Designing a minibinder for transcription initiation factor TFIID subunit 1-like

A largely nonpolar helix bordered by charged residues poses a problem of fit: a binder must cover the greasy surface closely while giving the charges suitable partners. That is the problem at this site on transcription initiation factor TFIID subunit 1-like, from Euteleostomi. The starting minibinder has 83 residues and meets the target with its first and third helices.

Target sequence, possibly one domain of the protein: MVTLSSVLESIINDMRDLPNTYPFHTPVNGKVVKDYYKIITRPMDLQTLRENVRKRMYPSREEFRESVELVYKNSATYNGAKHPLTLVSQAMLNLCDEKLKEVDVYLLLGLHILAKRLKGC

Starting binder: SKDSNKSLKLVFNMHVPLITALVEMVKKKKGGDKKAADAVIKEAGIVLKALDKEIDEDEDADPKKIFEDAADLVVGLVKILKQ

Folding the sequences together gives this model.
């Protein structure tokens, strides 16, 4: 679980470092964006995502991925599918998918090699 | 690449607790022979440190080679436990 948290926090950092992500770094301020929480019922942002990782709220990578997907879907719902902010959130989700896939490739490779070596034991 | 080495490092680090647990089991098996137990701990540490350094310093670190070297260490420990 601690090791999974390290992978997930690394992915959050990589997403945050993409260009123009500032609007997604913290929860939307409902006093500034007055209708946001009337429209969006499952809010998500990178700060909340990181807090949830640290609280061990994601027992699997799939549950983490669902929260990252909310950032994209909420922007598509509130701003529109072709809005520049939605394109930024799509880039974050795509990067998350790339990183999760890369980790899975290395996990499978390591397990395959270990199993093959242990077979000769 | 530097970026793919981050993921390789993360996955490599997920394997370290398994290897550490195997080292502890070997240490217990060799129990009263502190010198032999210390030698196993030292050898495993040298291998793990070398692999860690290779991932950090070689942008083109070969994932297959890294996992082969780690697996060879695991196999060596398992063979001792089976004696």
């Amino acid at each position: 679980m601690v090791t999974l948290s390290s992978v997930l926090e690394s992915i959050i950092n990589d997403m945050r470092d993409l260009p123009n992500t500032y609007p997604f770094h913290t929860p939307v301020n409902g006093k500034v964006v007055k209708d946001y929480y009337k429209i969006i019922t499952r809010p998500m942002d990178l700060q909340t995502l990181r807090e949830n990782v640290r609280k061990r709220m994601y027992p699997s990578r799939e549950e983490f991925r669902e929260s990252v997907e909310l950032v994209y879907k909420n922007s598509a719902t509130y701003n529109g599918a072709k809005h520049p902010l939605t394109l930024v959130s799509q880039a974050m989700l795509n990067l998350c998918d790339e990183k999760l896939k890369e980790v899975d490739v290395y996990l499978l490779l390591g397990l395959h090699i270990l199993a093959k070596r242990l077979k000769g034991c | 690449s530097k970026d793919s080495n981050k993921s390789l490092k993360l996955v490599f680090n997920m394997h370290v607790p398994l290897i550490t647990a195997l080292v502890e089991m070997v240490k217990k098996k060799k129990g009263g022979d502190k010198k032999a137990a210390d030698a196993v701990i030292k050898e495993a540490g040298i291998v793990l440190k070398a692999l860690d350094k290779e991932i950090d310093e070689d942008e083109d670190a070969d994932p297959k080679k890294i996992f082969e070297d780690a697996a060879d260490l695991v196999v060596g420990l398992v063979k001792i436990l089976k004696q």

All structures here are computed, and each change in binding is a model's judgment of the variant's interface, not a measurement. Every swap is made in the binder, and each variant is built on the running best and compared with it.

1. What does V75L do in helix 3, where Val75 rests against the target's Arg117 and Cys121? Result: Predicted binding is far weaker, and the starting design remains the running best. The model cannot place the variant reliably, perhaps because the longer leucine lacks room.

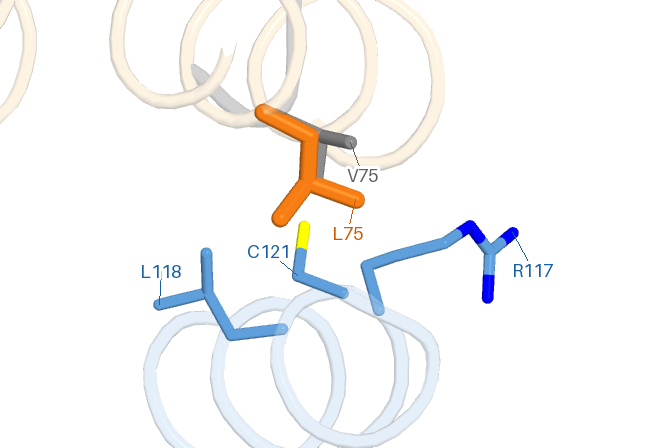
V75L overlaid on the earlier pose, with the old side chain gray, the new one orange, and target Arg117, Leu118 and Cys121 blue. Throughout, dashed lines are the polar contacts of just the one model drawn; a bond that most other predictions lack is treated as absent in the text.

2. How does P63I fare, replacing a helix 3 proline that touches the target's Tyr106? Result: It ranks far lower, with no dependable binding arrangement. Proline's compact ring and restricted backbone may suit this spot better than a branched side chain.

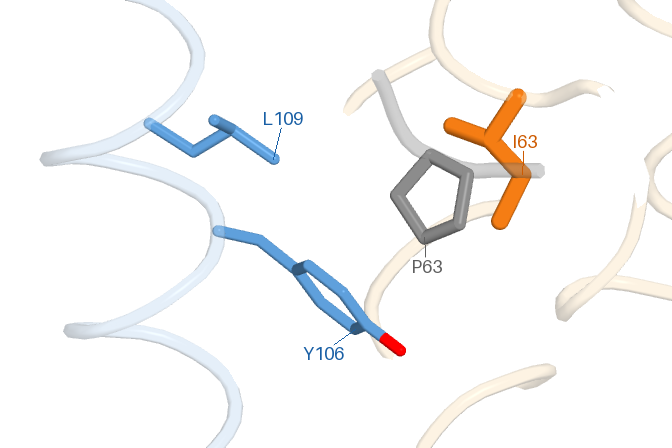
P63I overlaid on the earlier pose, near target Tyr106 and Leu109.

3. What follows from K79Y, at a helix 3 lysine lying against the target's Cys121? Result: The variant comes out far behind in the prediction. Its position on the target is uncertain; a rigid ring may be harder to accommodate than flexible lysine.

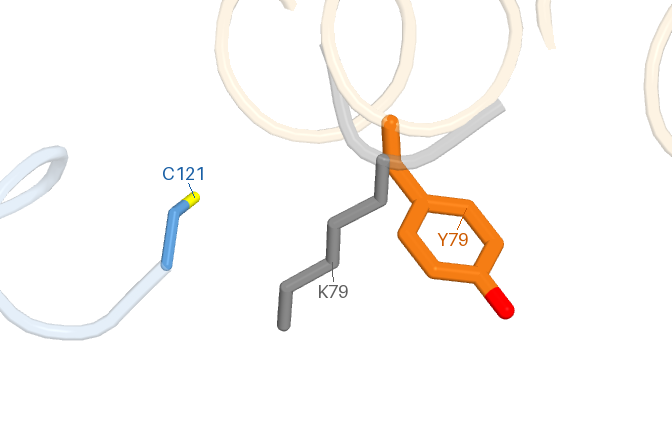
K79Y overlaid on the earlier pose, beside target Cys121.

4. Ser7 in binder helix 1 hydrogen-bonds to the target's Glu102 and touches its Tyr106, so what does S7N change? Result: It is predicted to bind worse. Asparagine keeps those contacts and reaches target Val103. Binder Ser4 also gains hydrogen bonds to target Glu102 and Tyr106, and binder Pro17 meets target Met1. These gains leave the decline unexplained.

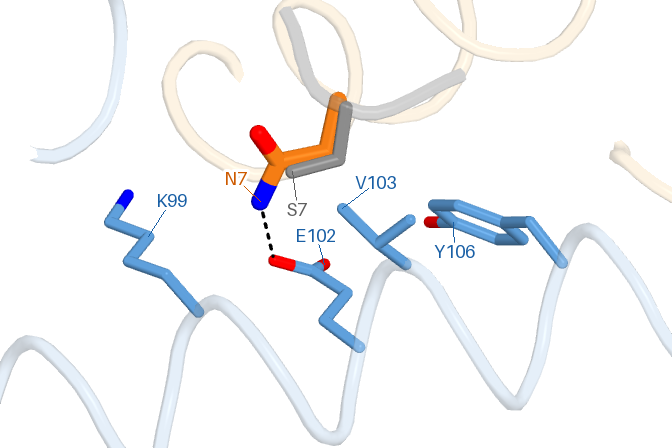
S7N with target Lys99, Glu102, Val103 and Tyr106.

5. What happens when L8A, L18F, F67L and K82E come together? In helix 1, Leu8 touches target Tyr106 and Leu18 grazes target Leu114. In helix 3, Phe67 covers target Tyr106, Leu109 and Gly110, and Lys82 hydrogen-bonds to the backbone of target Cys121. Result: The set is computed to be highly unfavorable, and no trustworthy complex emerges. Lost packing or a lost hydrogen-bond donor could contribute, but no swap is isolated.

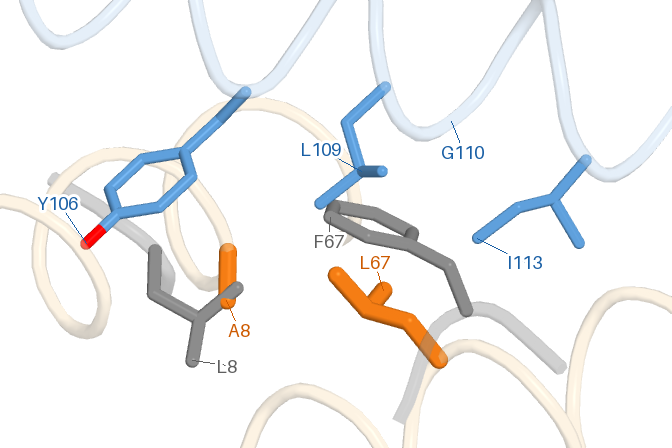
F67L and L8A overlaid on the earlier pose, with target Tyr106, Leu109, Gly110 and Ile113.

6. How does H15F affect helix 1, where His15 has no consistent contact with the target? Result: Predicted binding is stronger, and this becomes the running best. Phe15 lies against target Gly110, Leu111 and Leu114, although binder Met14 loses target Leu107. Glycine has no side chain, so it probably leaves a hollow among the leucines that suits a nonpolar ring better than polar histidine.

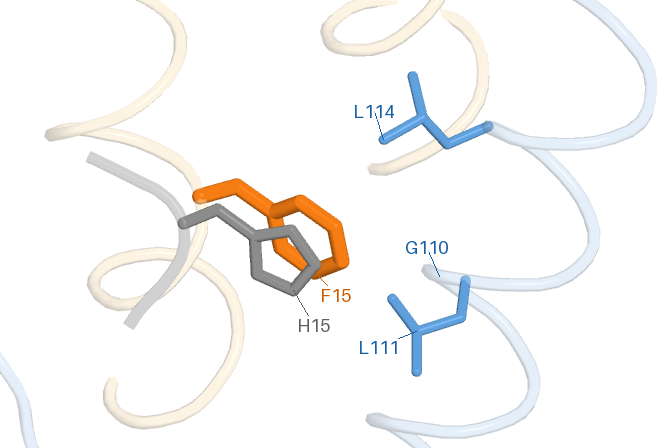
H15F with target Gly110, Leu111 and Leu114.

7. What comes of N13L, at a helix 1 asparagine that only brushes the target's Val2? Result: The variant ranks far lower than the running best. The model finds no convincing placement, so there are no contacts to explain the drop.

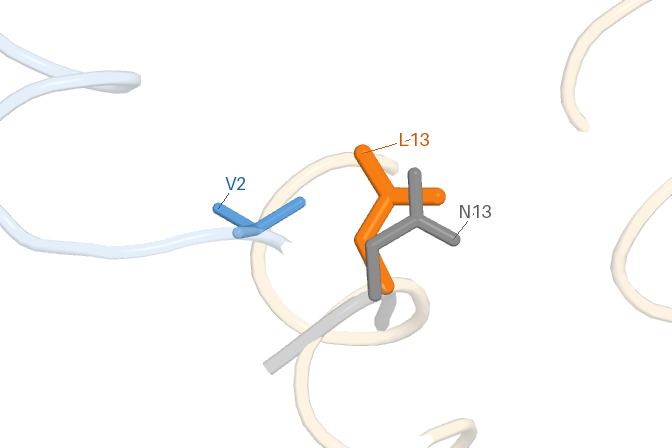
N13L overlaid on the earlier pose, beside target Val2.

8. How do K6D, P63R, F67Y and K82L fare as a group? Lys6 in helix 1 forms a salt bridge with target Asp14, Pro63 and Phe67 share target Tyr106, and Lys82 bonds to the backbone of target Cys121. Result: They come out far behind in the prediction, with the binding geometry unresolved. Aspartate facing aspartate could be repulsive, though any of the swaps may be responsible.

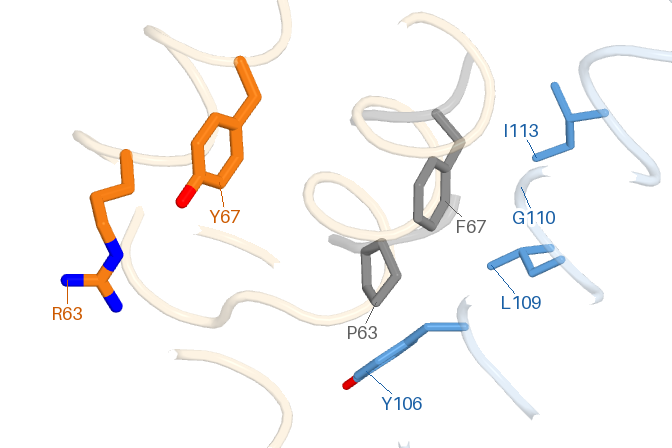
F67Y and P63R overlaid on the earlier pose, with target Tyr106, Leu109, Gly110 and Ile113.

9. What does L8F do where Leu8 leans on the target's Tyr106? Result: It is predicted to bind far worse. Aromatic rings can pack well together, but this variant has no reliable modelled position, and the cause is unclear.

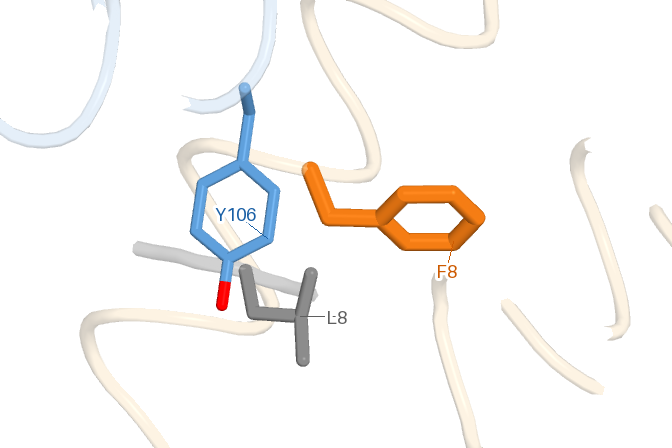
L8F beside target Tyr106.

10. What is the effect of V11M, P17M, F67Y and V75F? In helix 1, Val11 sits among target Val103, Tyr106 and Leu107, and Pro17 touches target Met1. Phe67 covers target Tyr106, Leu109 and Gly110, while Val75 meets target Arg117 and Cys121. Result: Predicted binding is much weaker, and the model settles on no clear complex. Every swap adds bulk, so crowding is plausible.

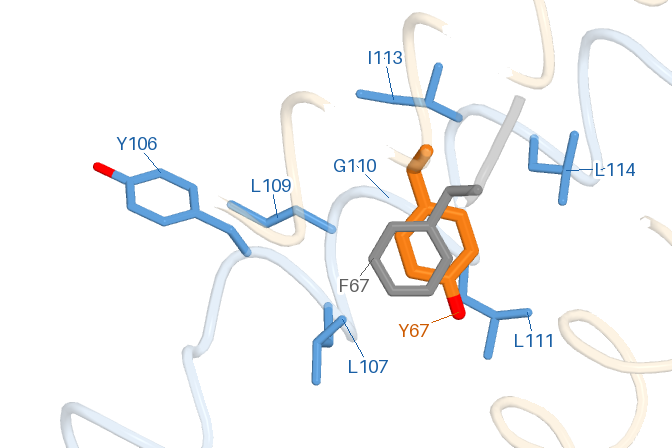
F67Y with target Tyr106, Leu107, Leu109, Gly110, Leu111, Ile113 and Leu114.

11. What happens with S7T, L8F, N13L and P17N, all in helix 1? Ser7 bonds to target Glu102, Leu8 touches target Tyr106, Asn13 grazes target Val2, and Pro17 meets target Met1. Result: The variant ranks higher, and all four swaps join the running best. Thr7 keeps the hydrogen bond and adds target Val103, Phe8 stays on target Tyr106, and Leu13 settles against target Val2. Asn17 retains target Met1 and hydrogen-bonds to the backbone of target Val2. Elsewhere, binder Phe67 gains target Ile113, while Phe15 loses target Leu111 and Lys79 loses target Cys121. L8F and N13L each rank far lower alone, so their effect apparently depends on the accompanying swaps, none of which can take sole credit.

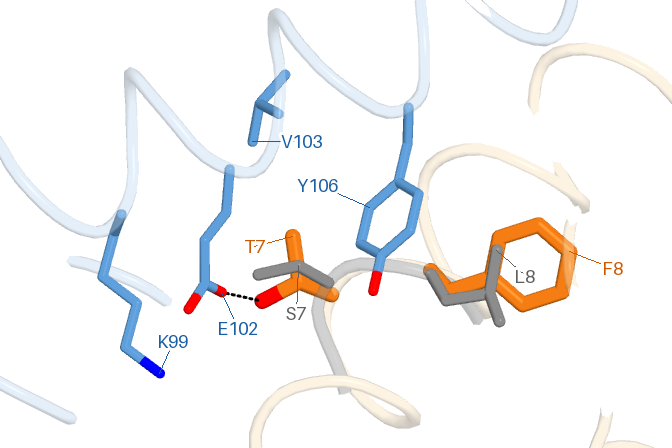
S7T and L8F with target Lys99, Glu102, Val103 and Tyr106.

12. How does the combination of F8M, L10Y, A71S and K82R compare? In helix 1, Phe8 touches target Tyr106 and Leu10 touches target Val7. In helix 3, Ala71 meets target Leu114 and Arg117, and Lys82 bonds to the backbone of target Cys121. Result: It is computed to be strongly unfavorable and cannot be placed with confidence. Hydroxyl groups entering nonpolar contacts may be costly, but the effects cannot be separated.

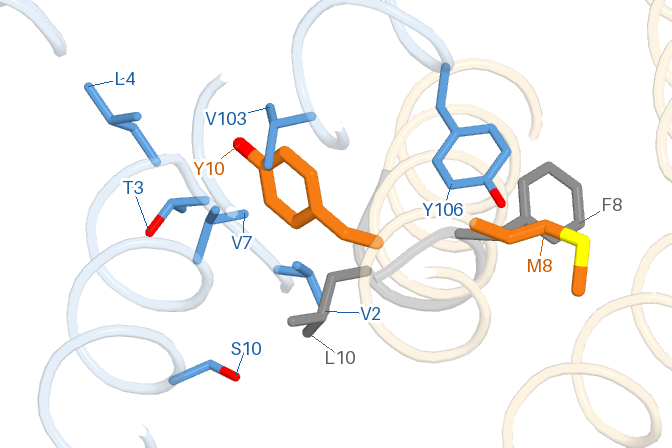
L10Y and F8M overlaid on the earlier pose, with target residues including Val2, Val7, Val103 and Tyr106.

13. What does M14V change in helix 1, where Met14 lies against the target's Val2 and Thr3? Result: Predicted binding is far weaker. Val14 only skims target Thr3, suggesting that a short, branched side chain lacks the necessary reach.

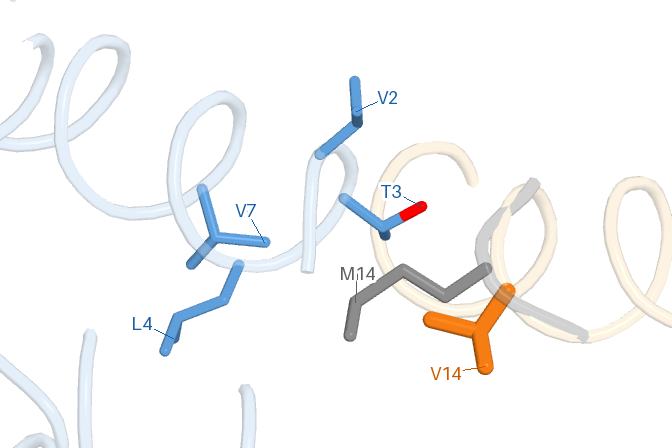
M14V with target Val2, Thr3, Leu4 and Val7.

14. What follows from A70L, at a helix 3 alanine with no lasting target contact? Result: The variant comes out ahead in the prediction and becomes the running best. Leu70 makes no regular target contact either. Binder Phe15 trades target Leu114 for Leu111, binder Val74 gains target Leu118, and binder Glu68 stops packing against target Arg117. The benefit is probably indirect, perhaps through the packing of the binder's own helices.

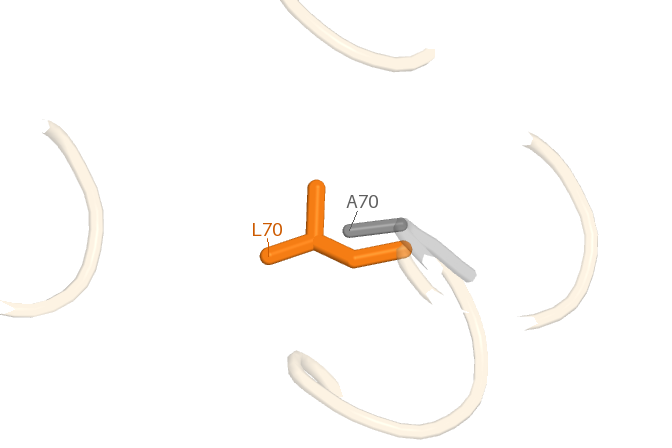
A70L, with no target residue near enough to draw.

15. How does A71G fare, removing the methyl group that meets the target's Leu114 and Arg117? Result: It ranks about level, so the running best keeps alanine. Gly71 has only a glancing contact with target Arg117, suggesting that the methyl contributes little.

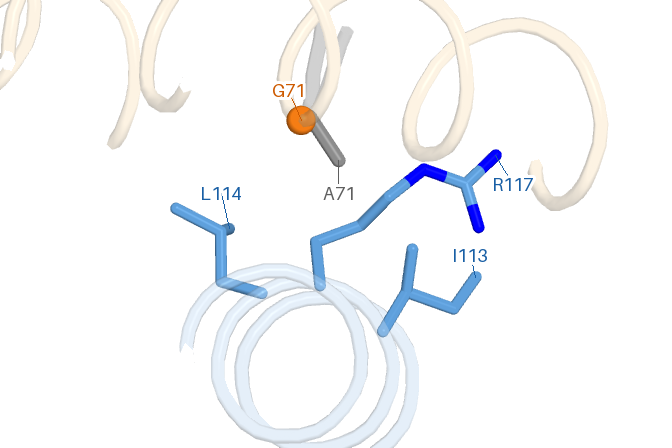
A71G with target Ile113, Leu114 and Arg117.

16. What do M14L, F15W, A61V and G76E do together? Met14 touches target Val2, and Phe15 covers target Leu107, Gly110 and Leu111. Ala61 in a loop and Gly76 in helix 3 have no regular target partner. Result: The variant is predicted to bind worse. Leu14 touches target Val2 and Thr3, Trp15 meets target Gly110 and Leu114, and Val61 and Glu76 still lack target partners. Binder Glu68 regains target Arg117, while Val74 loses target Leu118. The larger ring may be the cause, though this variant cannot establish that.

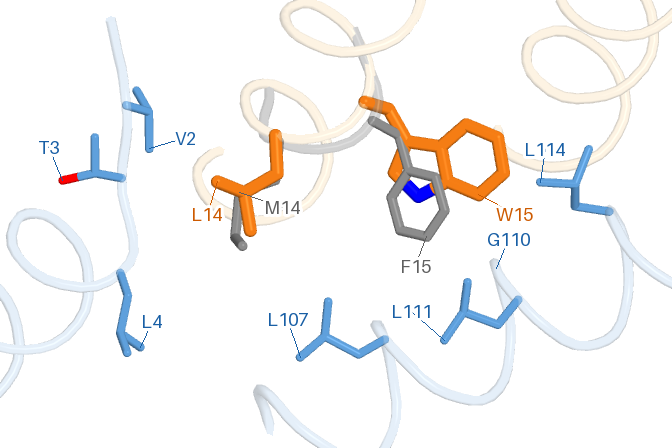
F15W and M14L with target residues including Val2, Thr3, Leu107, Gly110, Leu111 and Leu114.

17. What is the effect of M14R, replacing the methionine that touches the target's Val2? Result: It ranks far lower. Arg14 finds no stable target partner, and the binder loses the Lys6 salt bridge, the Thr7 hydrogen bond and Asn17's packing against target Met1. Binder Lys9 and Leu10 now meet target Val2 and Thr3, respectively, and binder Asp3 nears the like-charged target Asp14. A charge at this nonpolar contact seems to displace helix 1.

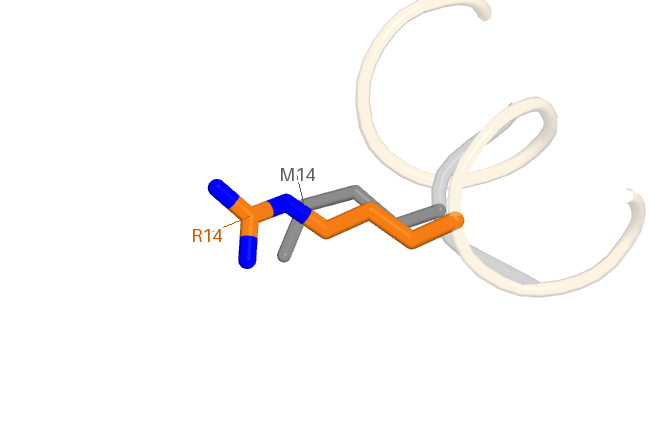
M14R with the old binder overlaid on the new pose and no target residue near enough to draw.

18. What does E68M do in helix 3, where Glu68 rests on the target's Ile113? Result: Predicted binding is essentially unchanged, and glutamate stays. Methionine touches the same residue, so the charge appears to matter little in this design.

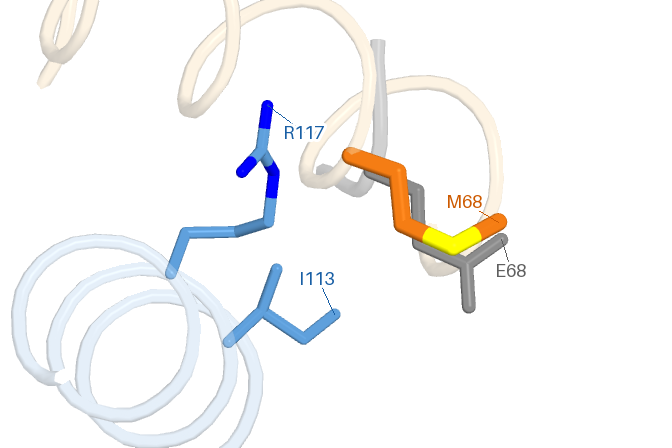
E68M with target Ile113 and Arg117.

19. How does F15W fare alone, replacing the ring that covers the target's Leu107, Gly110 and Leu111? Result: It is computed to be unfavorable, and phenylalanine stays. Trp15 keeps target Gly110 but exchanges those leucines for Leu114. Binder Val11, Phe67 and Val74 lose target Val103, Ile113 and Leu118, respectively. The larger ring probably disturbs packing along both helices, which could also account for variant 16.

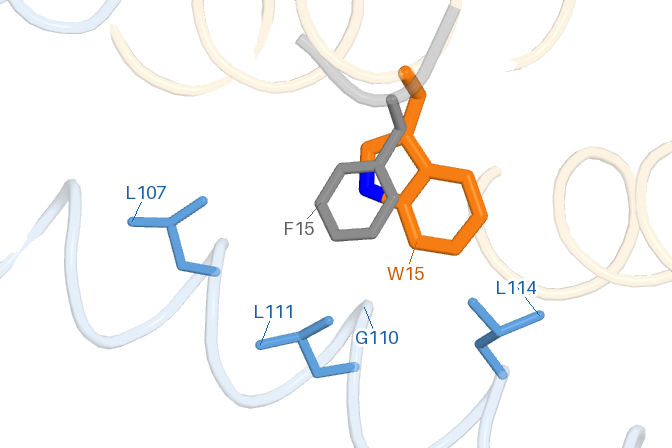
F15W with target Leu107, Gly110, Leu111 and Leu114.

The best design overall is variant 14, carrying S7T, L8F, N13L, H15F, P17N and A70L. It is predicted to bind far better than the starting design, and its interface is modelled with confidence.

Final binder: SKDSNKTFKLVFLMFVNLITALVEMVKKKKGGDKKAADAVIKEAGIVLKALDKEIDEDEDADPKKIFEDLADLVVGLVKILKQ

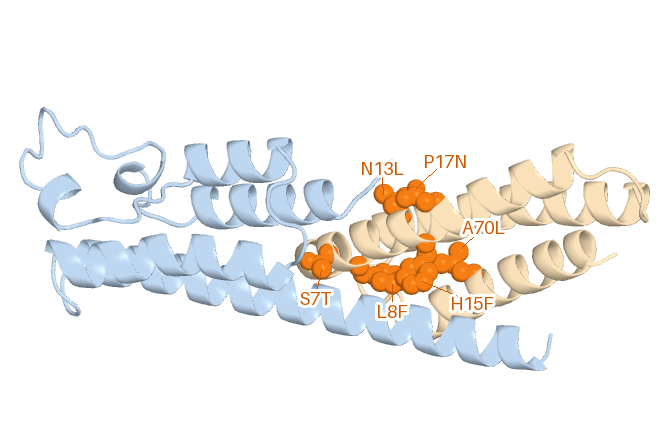
The final complex, with the target pale blue, the binder pale orange, and side chains that differ from the start as orange spheres.

What does this target want from a binder? The predictions favor closely fitted nonpolar side chains along the target helix from Val103 to Leu118. The binder's Phe15 and Phe67 both lie over target Gly110, supported by binder Val11, Pro63, Val74, Val75 and Val78. The clearest evidence is at position 15, where phenylalanine outranks both histidine and tryptophan. Leucine is also favored over alanine at binder position 70, outside the contact surface.

Near the start of the target chain, the predictions favor a long, uncharged side chain such as methionine at binder position 14. The binder's Thr7, Phe8, Leu13 and Asn17 are favored as a set, combining packing with hydrogen bonds to target Glu102 and the backbone of target Val2. At the edges, the best model pairs binder Lys6 with target Asp14, binder Asp72 with target Arg117, and binder Lys82 with the backbone of target Cys121, though no variant isolates these pairings.

The predictions argue against valine or arginine at binder position 14, tryptophan at 15, asparagine at 7, isoleucine at 63, leucine at 75, tyrosine at 79, and either L8F or N13L on its own. They tolerate methionine at 68 and glycine at 71, without gain. Overall, they favor nonpolar side chains sized to the available space, and added bulk alone often ranks lower.